Scientist: The target is ferredoxin hydrogenase from Bacillota, possibly a single domain of it: MSKYAGTQTEKNLQAAFAGESQARNKYTFFASRAKKDGFEQIAELFLKTADNEKEHAKMWYKELFGIGDTAENLETAADGKNYEWTDMYVEFAKTAEK

The starting minibinder is: SKKQKKLQKNLLKFAIKQYPRLKRAIALDEDNDDLKRMLLDFRDTARSLFLSMGMKSDVEKAAVSSGDDDARSFYRLVFLS

Predicted complex (target, then binder):
């Protein structure tokens, strides 16, 4: 449980984690296109930026939840608590059927 | 060409914005050697890129603009360190 549970700080950290995770992925897509377009060094810059976004996202994840040892992380991953978005996809599918 | 100039302008704008983000991350996690390594890697990547594109003078020009501290810090990082 986050030490920020129920606070505006928790909401801000969650938003930062989500936004920087999305930016990280976006810059890998931009890197792939830059390579196709023949801009290898720009692609490299995008990949470096994506790595920076990943480290930013990790900082916020650590603040929100911590990162445990491997046994703890395997329990977290196997438990599926990070997959509330699986339920979100079910809700999206219901909405799209309307 | 207009397309090339717009690309160079947006590239410089994008690159300048990344340094303050990295500085902020390092300030928040001062014992993180990975972040310090990433800063040096960013510097080297940016230096090589802007030299290869003939854009050192563009970066200099942005750095002397009044009120653009991010551009000034970027220039110092990339070309003076």
């Amino acid at each position: 449980m986050s030490k920020y549970a129920g606070t505006q700080t928790e909401k801000n950290l969650q938003a930062a984690f989500a936004g920087e995770s999305q930016a990280r992925n976006k810059y890998t897509f931009f890197a792939s296109r830059a390579k196709k377009d023949g801009f290898e060094q720009i692609a490299e810059l995008f990949l470096k930026t994506a790595d920076n976004e990943k480290e930013h996202a990790k900082m916020w994840y650590k603040e929100l939840f911590g990162i445990g040892d491997t046994a703890e992380n395997l329990e977290t991953a196997a438990d599926g608590k990070n997959y509330e978005w699986t339920d979100m996809y079910v809700e999206f599918a219901k909405t799209a059927e309307k | 060409s207009k397309k090339q100039k717009k690309l160079q302008k947006n590239l410089l704008k994008f690159a300048i914005k990344q340094y303050p983000r990295l500085k902020r991350a390092i300030a928040l996690d001062e014992d993180n050697d990975d972040l310090k390594r990433m800063l040096l890697d960013f510097r080297d990547t940016a230096r090589s890129l802007f030299l290869s594109m003939g854009m050192k003078s563009d970066v200099e020009k942005a750095a002397v603009s009044s009120g653009d501290d991010d551009a000034r810090s970027f220039y110092r990082l990339v070309f003076l360190s």

Every gain, loss or lack of change here, like every structure, is computed rather than measured. What does L35N do in the binder's second helix?

Colleague: It scores about level with the starting design. Leucine rests against the target's E55, whereas the polar asparagine only grazes it, and the binder's D41 loses its salt bridge to target K48. Those contacts seem to matter little here. The starting design remains the incumbent.

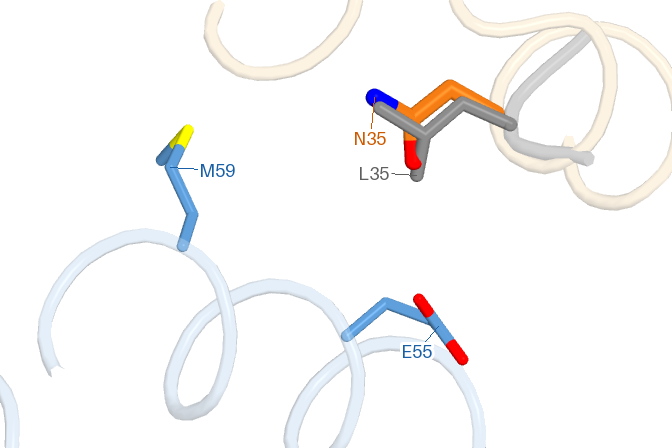
L35N is shown with the old side chain in gray, the new one in orange, and target residues E55 and M59 in blue. Only one of the repeated predictions is pictured each time, with dashes for its possible hydrogen bonds; the description keeps to bonds found in a majority of the models.

Scientist: What about L49D, farther along that helix?

Colleague: It is a poorer predicted binder than the incumbent. The binder's L49 lies against target Q41 and L45, and with aspartate there is no reliable model of the complex to inspect. A short, charged side chain probably cannot replace the nonpolar surface that leucine offers.

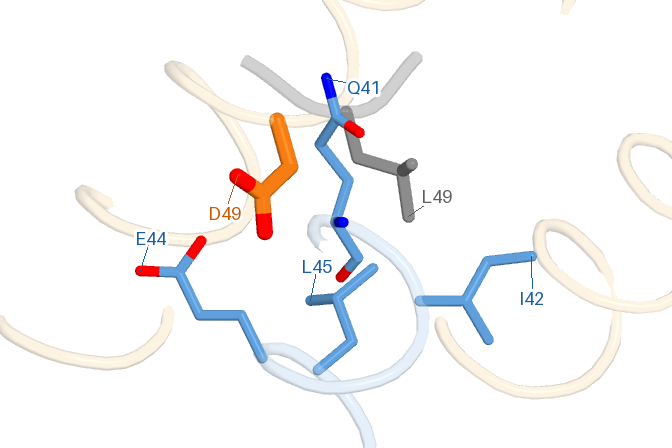
L49D is shown with target residues Q41, I42, E44 and L45.

Scientist: How does M38S fare, also in the second helix?

Colleague: It scores far above the incumbent. Methionine lies across the target's D51, N52 and E55, a distinctly polar patch. Serine instead hydrogen-bonds to D51 and N52 and nestles against N52, with backbone groups on both sides joining the bonding. Elsewhere, binder D34 gains a salt bridge to target K58, while binder D41 loses its bridge to K48. The small hydroxyl side chain likely lets the helices meet closely while satisfying polar groups. M38S is carried forward.

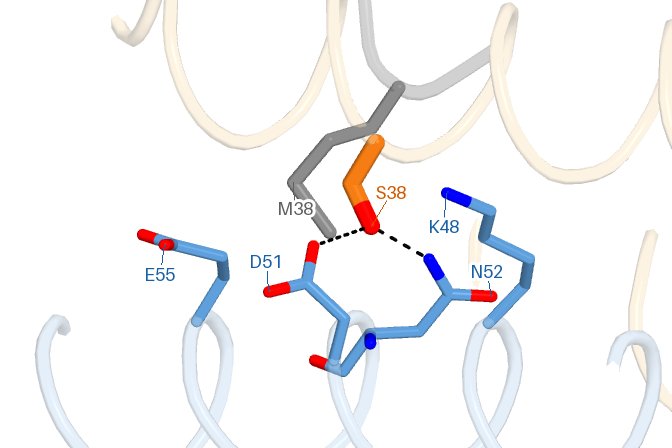
M38S appears beside target residues K48, D51, N52 and E55.

Scientist: And if that serine becomes glutamate, S38E?

Colleague: The modelled interaction gets much weaker. Serine's hydrogen bonds to target D51 and N52 give way to a complex too uncertain to read. Glutamate is longer and would bring negative charge near the target's D51 and E55, so crowding and repulsion are both plausible.

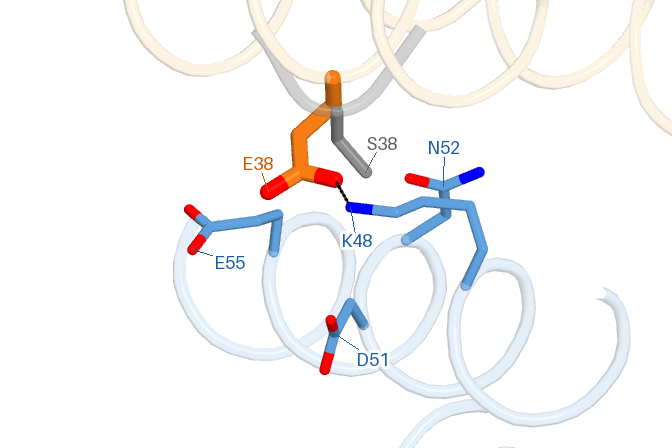
S38E is drawn with target residues K48, D51, N52 and E55.

Scientist: What does a positive charge do at binder position 49, with L49R?

Colleague: It is predicted to impair binding severely. In the incumbent, leucine contacts the target's Q41, I42 and L45, while the arginine candidate cannot be placed with confidence. Since aspartate also does poorly, the likely problem is putting a charge of either sign against a largely hydrophobic patch.

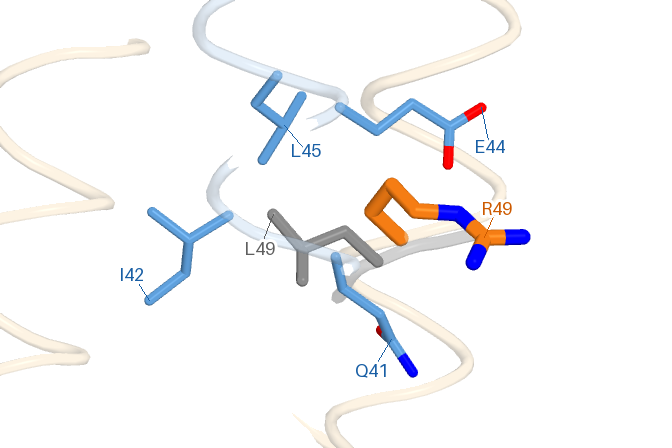
L49R appears with target residues Q41, I42, E44 and L45.

Scientist: How does D34S compare, near the start of the second helix?

Colleague: It scores below the incumbent. Aspartate forms a salt bridge with target K58 and leans on E55, despite their shared negative charge. Serine gives up the bridge and hardly reaches E55. The binder's S38 also loses its packing on target N52 and its hydrogen bond to that residue's backbone, suggesting that D34 helps seat this stretch of helix.

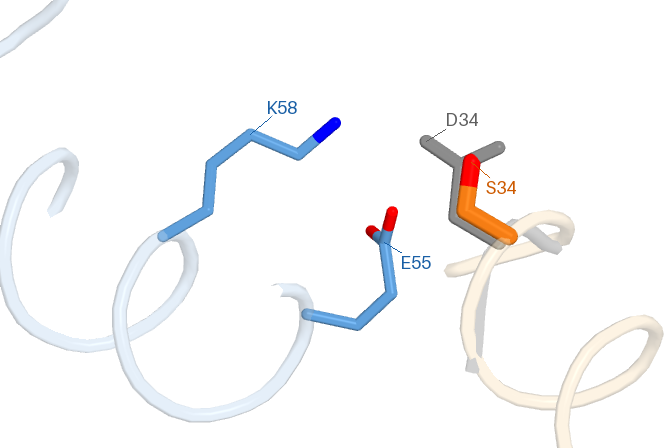
D34S is shown beside target residues E55 and K58.

Scientist: In the binder's first helix, what happens with L11F?

Colleague: That candidate is a far poorer predicted binder. Leucine touches the target's I42, and the phenylalanine version yields no dependable arrangement. Both side chains are hydrophobic, so the trouble may be the size and rigid shape of the ring.

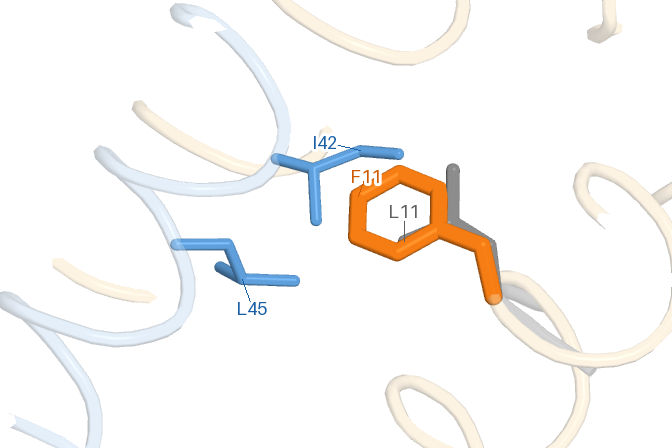
L11F is drawn with target residues I42 and L45.

Scientist: And F14A, a turn along the same helix?

Colleague: It scores far below the incumbent. The phenylalanine ring sits among the target's Y27, L45, F46 and T49, a mostly nonpolar surface well suited to an aromatic group. The alanine candidate's placement is uncertain, but a lone methyl group would presumably leave most of that surface uncovered.

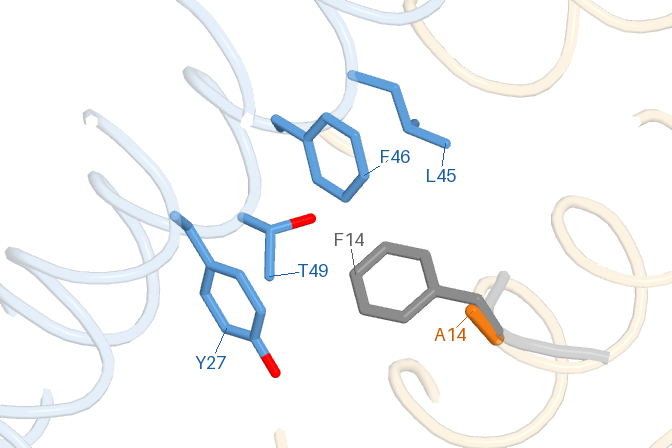
F14A is laid onto the earlier design's pose, with target residues Y27, L45, F46 and T49.

Scientist: Back in the second helix, what comes of S38Y?

Colleague: Predicted binding is sharply impaired, and no trustworthy structure emerges. Tyrosine keeps a hydroxyl but carries it at the end of a large ring, probably too far out to reproduce serine's bonds to target D51 and N52. Together with methionine and glutamate, this suggests that the position favors a small residue.

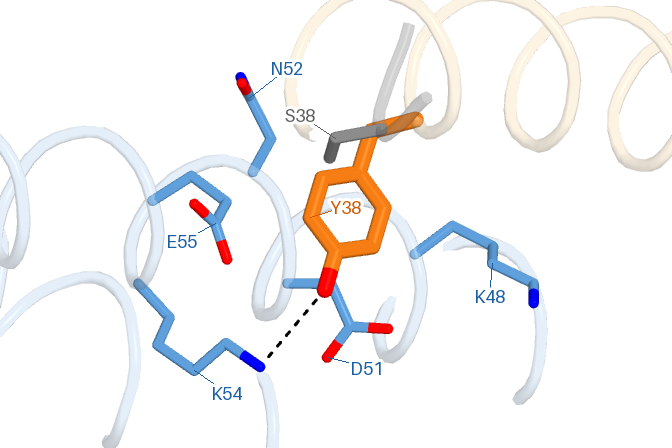
S38Y appears with target residues K48, D51, N52, K54 and E55.

Scientist: What about the neighbouring mutation, L39F?

Colleague: The modelled interaction is essentially unchanged. Leucine and phenylalanine each just brush the target's N52, so the larger side chain appears to be tolerated without adding useful contact. The incumbent keeps its leucine.

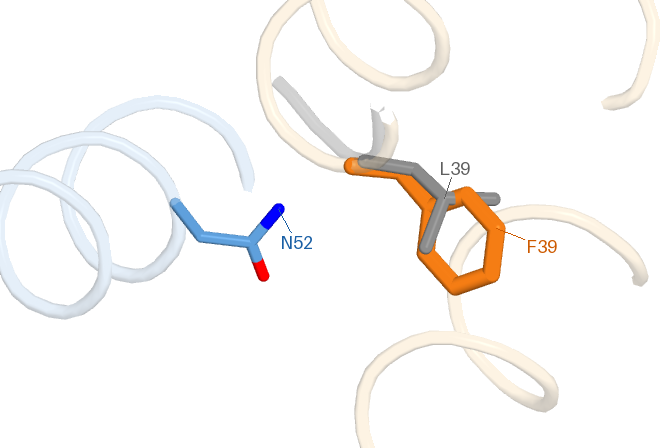
L39F is shown with target residue N52.

Scientist: How does tyrosine do at binder position 11, in L11Y?

Colleague: It is a much poorer predicted binder. Where leucine meets target I42, tyrosine leaves the binder without a credible docked position. The result echoes phenylalanine, which points to aromatic bulk, more than the added hydroxyl, as the likely difficulty.

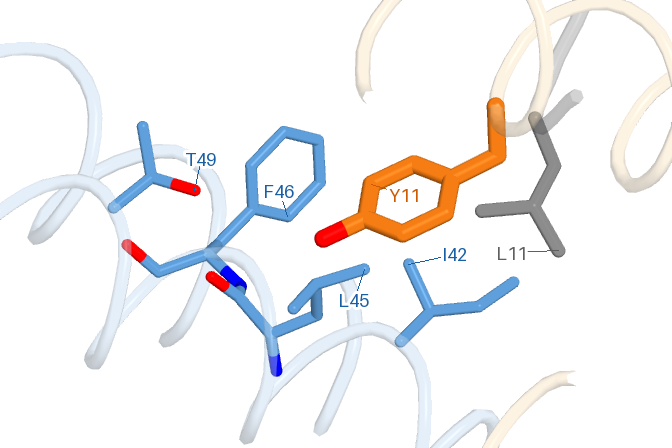
L11Y is drawn beside target residues I42, L45, F46 and T49.

Scientist: What if D34K reverses the charge early in the second helix?

Colleague: The modelled interaction gets weaker. Lysine still rests on target E55 and forms salt bridges with D51 and E55, but it gives up aspartate's bridge to K58 and lies near the positive K54. Binder L28 gains contact with target M59, and binder N32 hydrogen-bonds to E55. Against that, binder T45 comes away from target K48, and S38 loses its packing on target N52 and its bond to that backbone. As with D34S, disturbing the fit around S38 may be what costs most.

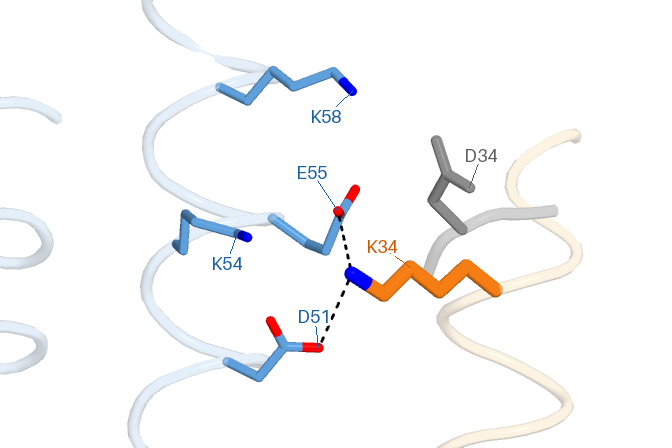
D34K appears with target residues D51, K54, E55 and K58.

Scientist: And R37Y, one turn farther on?

Colleague: This mutation is predicted to impair binding. Arginine only skims target E55, and tyrosine makes no lasting contact with the target. Binder D41 regains its salt bridge to target K48, but S38 again loses its snug contact with target N52 and the hydrogen bond to its backbone. The effect may therefore be indirect, although removing a positive charge beside an acidic patch could contribute.

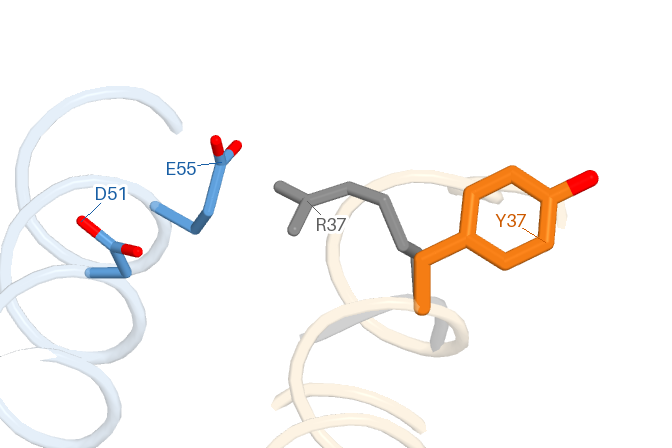
R37Y is shown with target residues D51 and E55.

Scientist: What does A46L do in the middle of that helix?

Colleague: It scores far below the incumbent. Alanine scarcely reaches target L45, while leucine presses against it. However, binder L11 loses contact with target I42, binder D34 loses its bridge to K58, and binder S38 no longer bonds to the backbone of N52. The added bulk seems to gain local packing by shifting the rest of the interface.

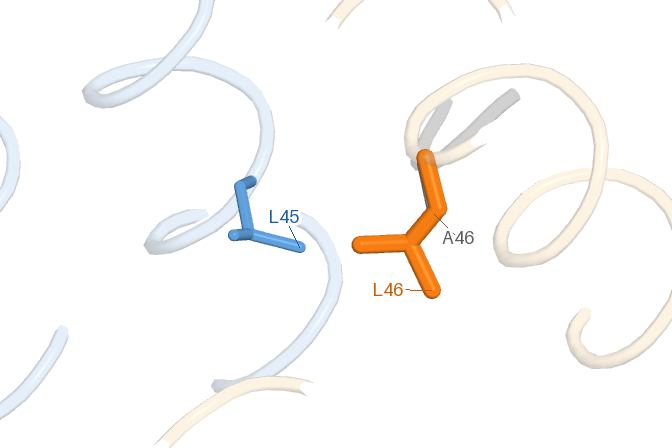
A46L is drawn beside target residue L45.

Scientist: How about T45K, right next to it?

Colleague: The modelled interaction becomes far weaker. The binder's threonine fits against target E44, L45 and K48, and the lysine complex is too uncertain to interpret. Lysine could in principle pair with E44, but its length and the nearby positive K48 may make it a poor substitute for a compact residue.

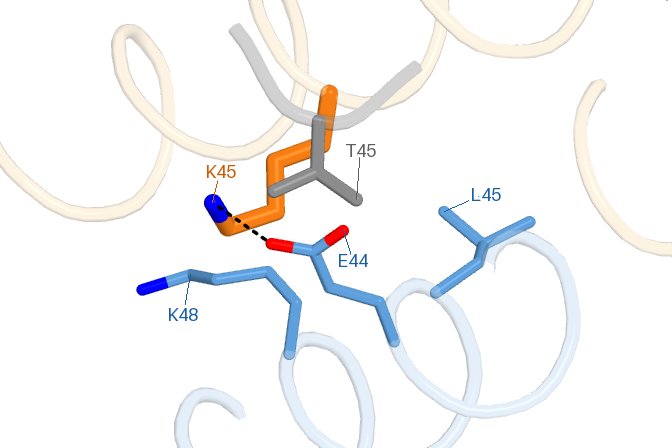
T45K appears with target residues E44, L45 and K48.

Scientist: What happens with F42W, also on the second helix?

Colleague: It is predicted to improve binding. Phenylalanine contacts target L45, whereas tryptophan extends across L45, K48 and T49 and hydrogen-bonds to T49. Its broader ring carries an NH donor, which plausibly suits this mix of nonpolar surface and a hydroxyl group. On the first helix, binder L7 takes over from L11 in touching target I42. The incumbent is now M38S+F42W.

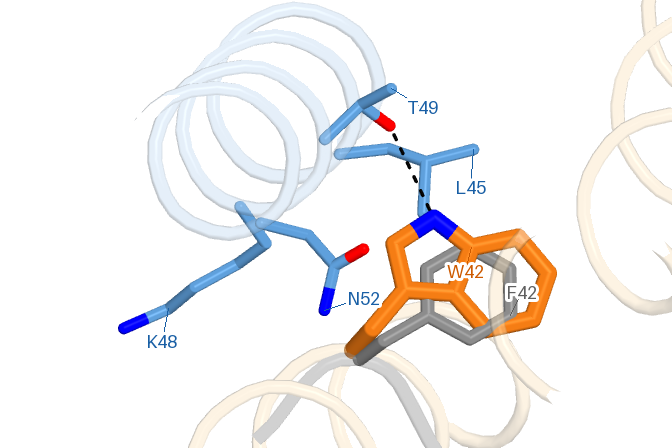
F42W is shown with target residues L45, K48, T49 and N52.

Scientist: On that background, how does L49E fare?

Colleague: It is a far poorer predicted binder. Leucine covers target Q41, I42 and L45, but glutamate retains only Q41. Although binder M53 picks up I42, binder F14 parts from target L45, D41 from target K48, and S48 loses its hydrogen bond to target Q41. Alongside aspartate and arginine, this supports the idea that the site needs a nonpolar partner.

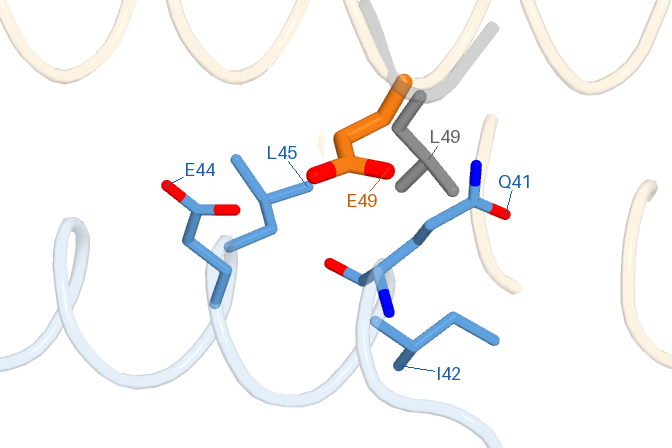
L49E is drawn with target residues Q41, I42, E44 and L45.

Scientist: What about F14T in the first helix?

Colleague: It scores below the incumbent. Threonine holds none of the ring's contacts with target Y27, L45, F46 and T49, and binder L7 slips off target I42. Like alanine, it is probably too small to reach across that surface.

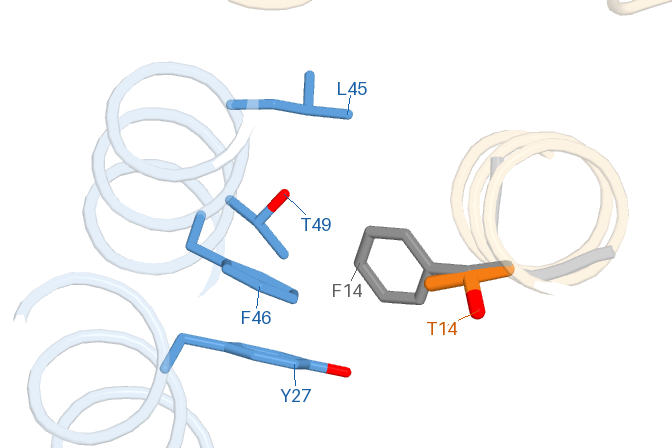
F14T appears beside target residues Y27, L45, F46 and T49.

Scientist: And L22Q, later in the same helix?

Colleague: The modelled interaction gets stronger. Leucine simply rests against target N52, while glutamine keeps that contact and adds a hydrogen bond. An amide can both donate and accept hydrogen bonds, which likely makes it a better partner for asparagine than a hydrocarbon is. L22Q joins the incumbent.

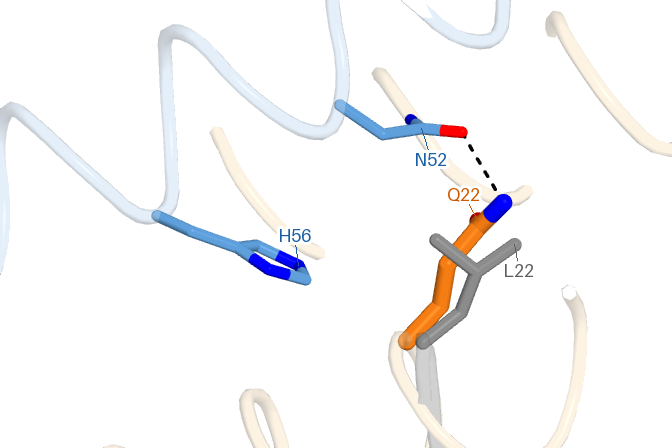
L22Q is shown with target residues N52 and H56.

Scientist: Which candidate is best overall?

Colleague: L22Q+M38S+F42W, which scores far above the starting design and has a confidently predicted interface. Its sequence is: SKKQKKLQKNLLKFAIKQYPRQKRAIALDEDNDDLKRSLLDWRDTARSLFLSMGMKSDVEKAAVSSGDDDARSFYRLVFLS

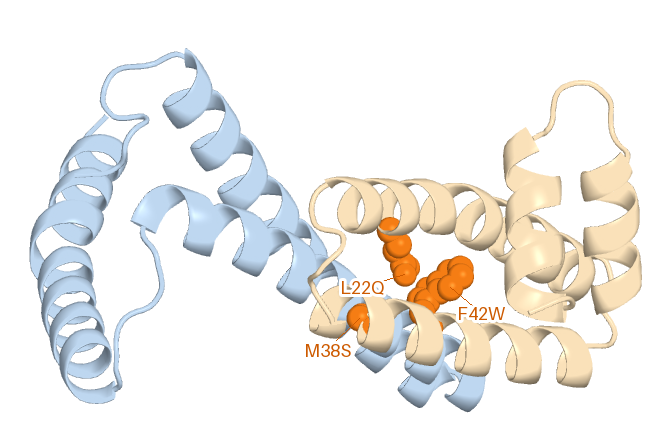
The whole final complex shows the target in pale blue and the binder in pale orange, with the side chains changed by L22Q+M38S+F42W as orange spheres.

Scientist: So what does this target want from a binder?

Colleague: The predictions favor a pair of helices that match a hydrophobic patch and the polar stretch beside it. For the patch around target Y27, I42, L45 and F46, they favor a large aromatic at binder position 14 and leucine at 49. Tryptophan at binder position 42 extends that packing and hydrogen-bonds to target T49.

On the polar side, they favor hydrogen-bond partners for target N52: a small serine at binder position 38, which gives the largest predicted gain, and glutamine at 22. Aspartate at 34 pairs with target K58, and arginine at 37 pairs with target D51 and E55 in the best design. Binder positions 35 and 39 tolerate the mutations tried.

The predictions argue against charge at binder position 49, small residues at 14, aromatic rings at 11, and larger side chains like those tried at 38, 45 and 46. They also favor preserving the close fit around target N52 over adding salt bridges or packing at its expense.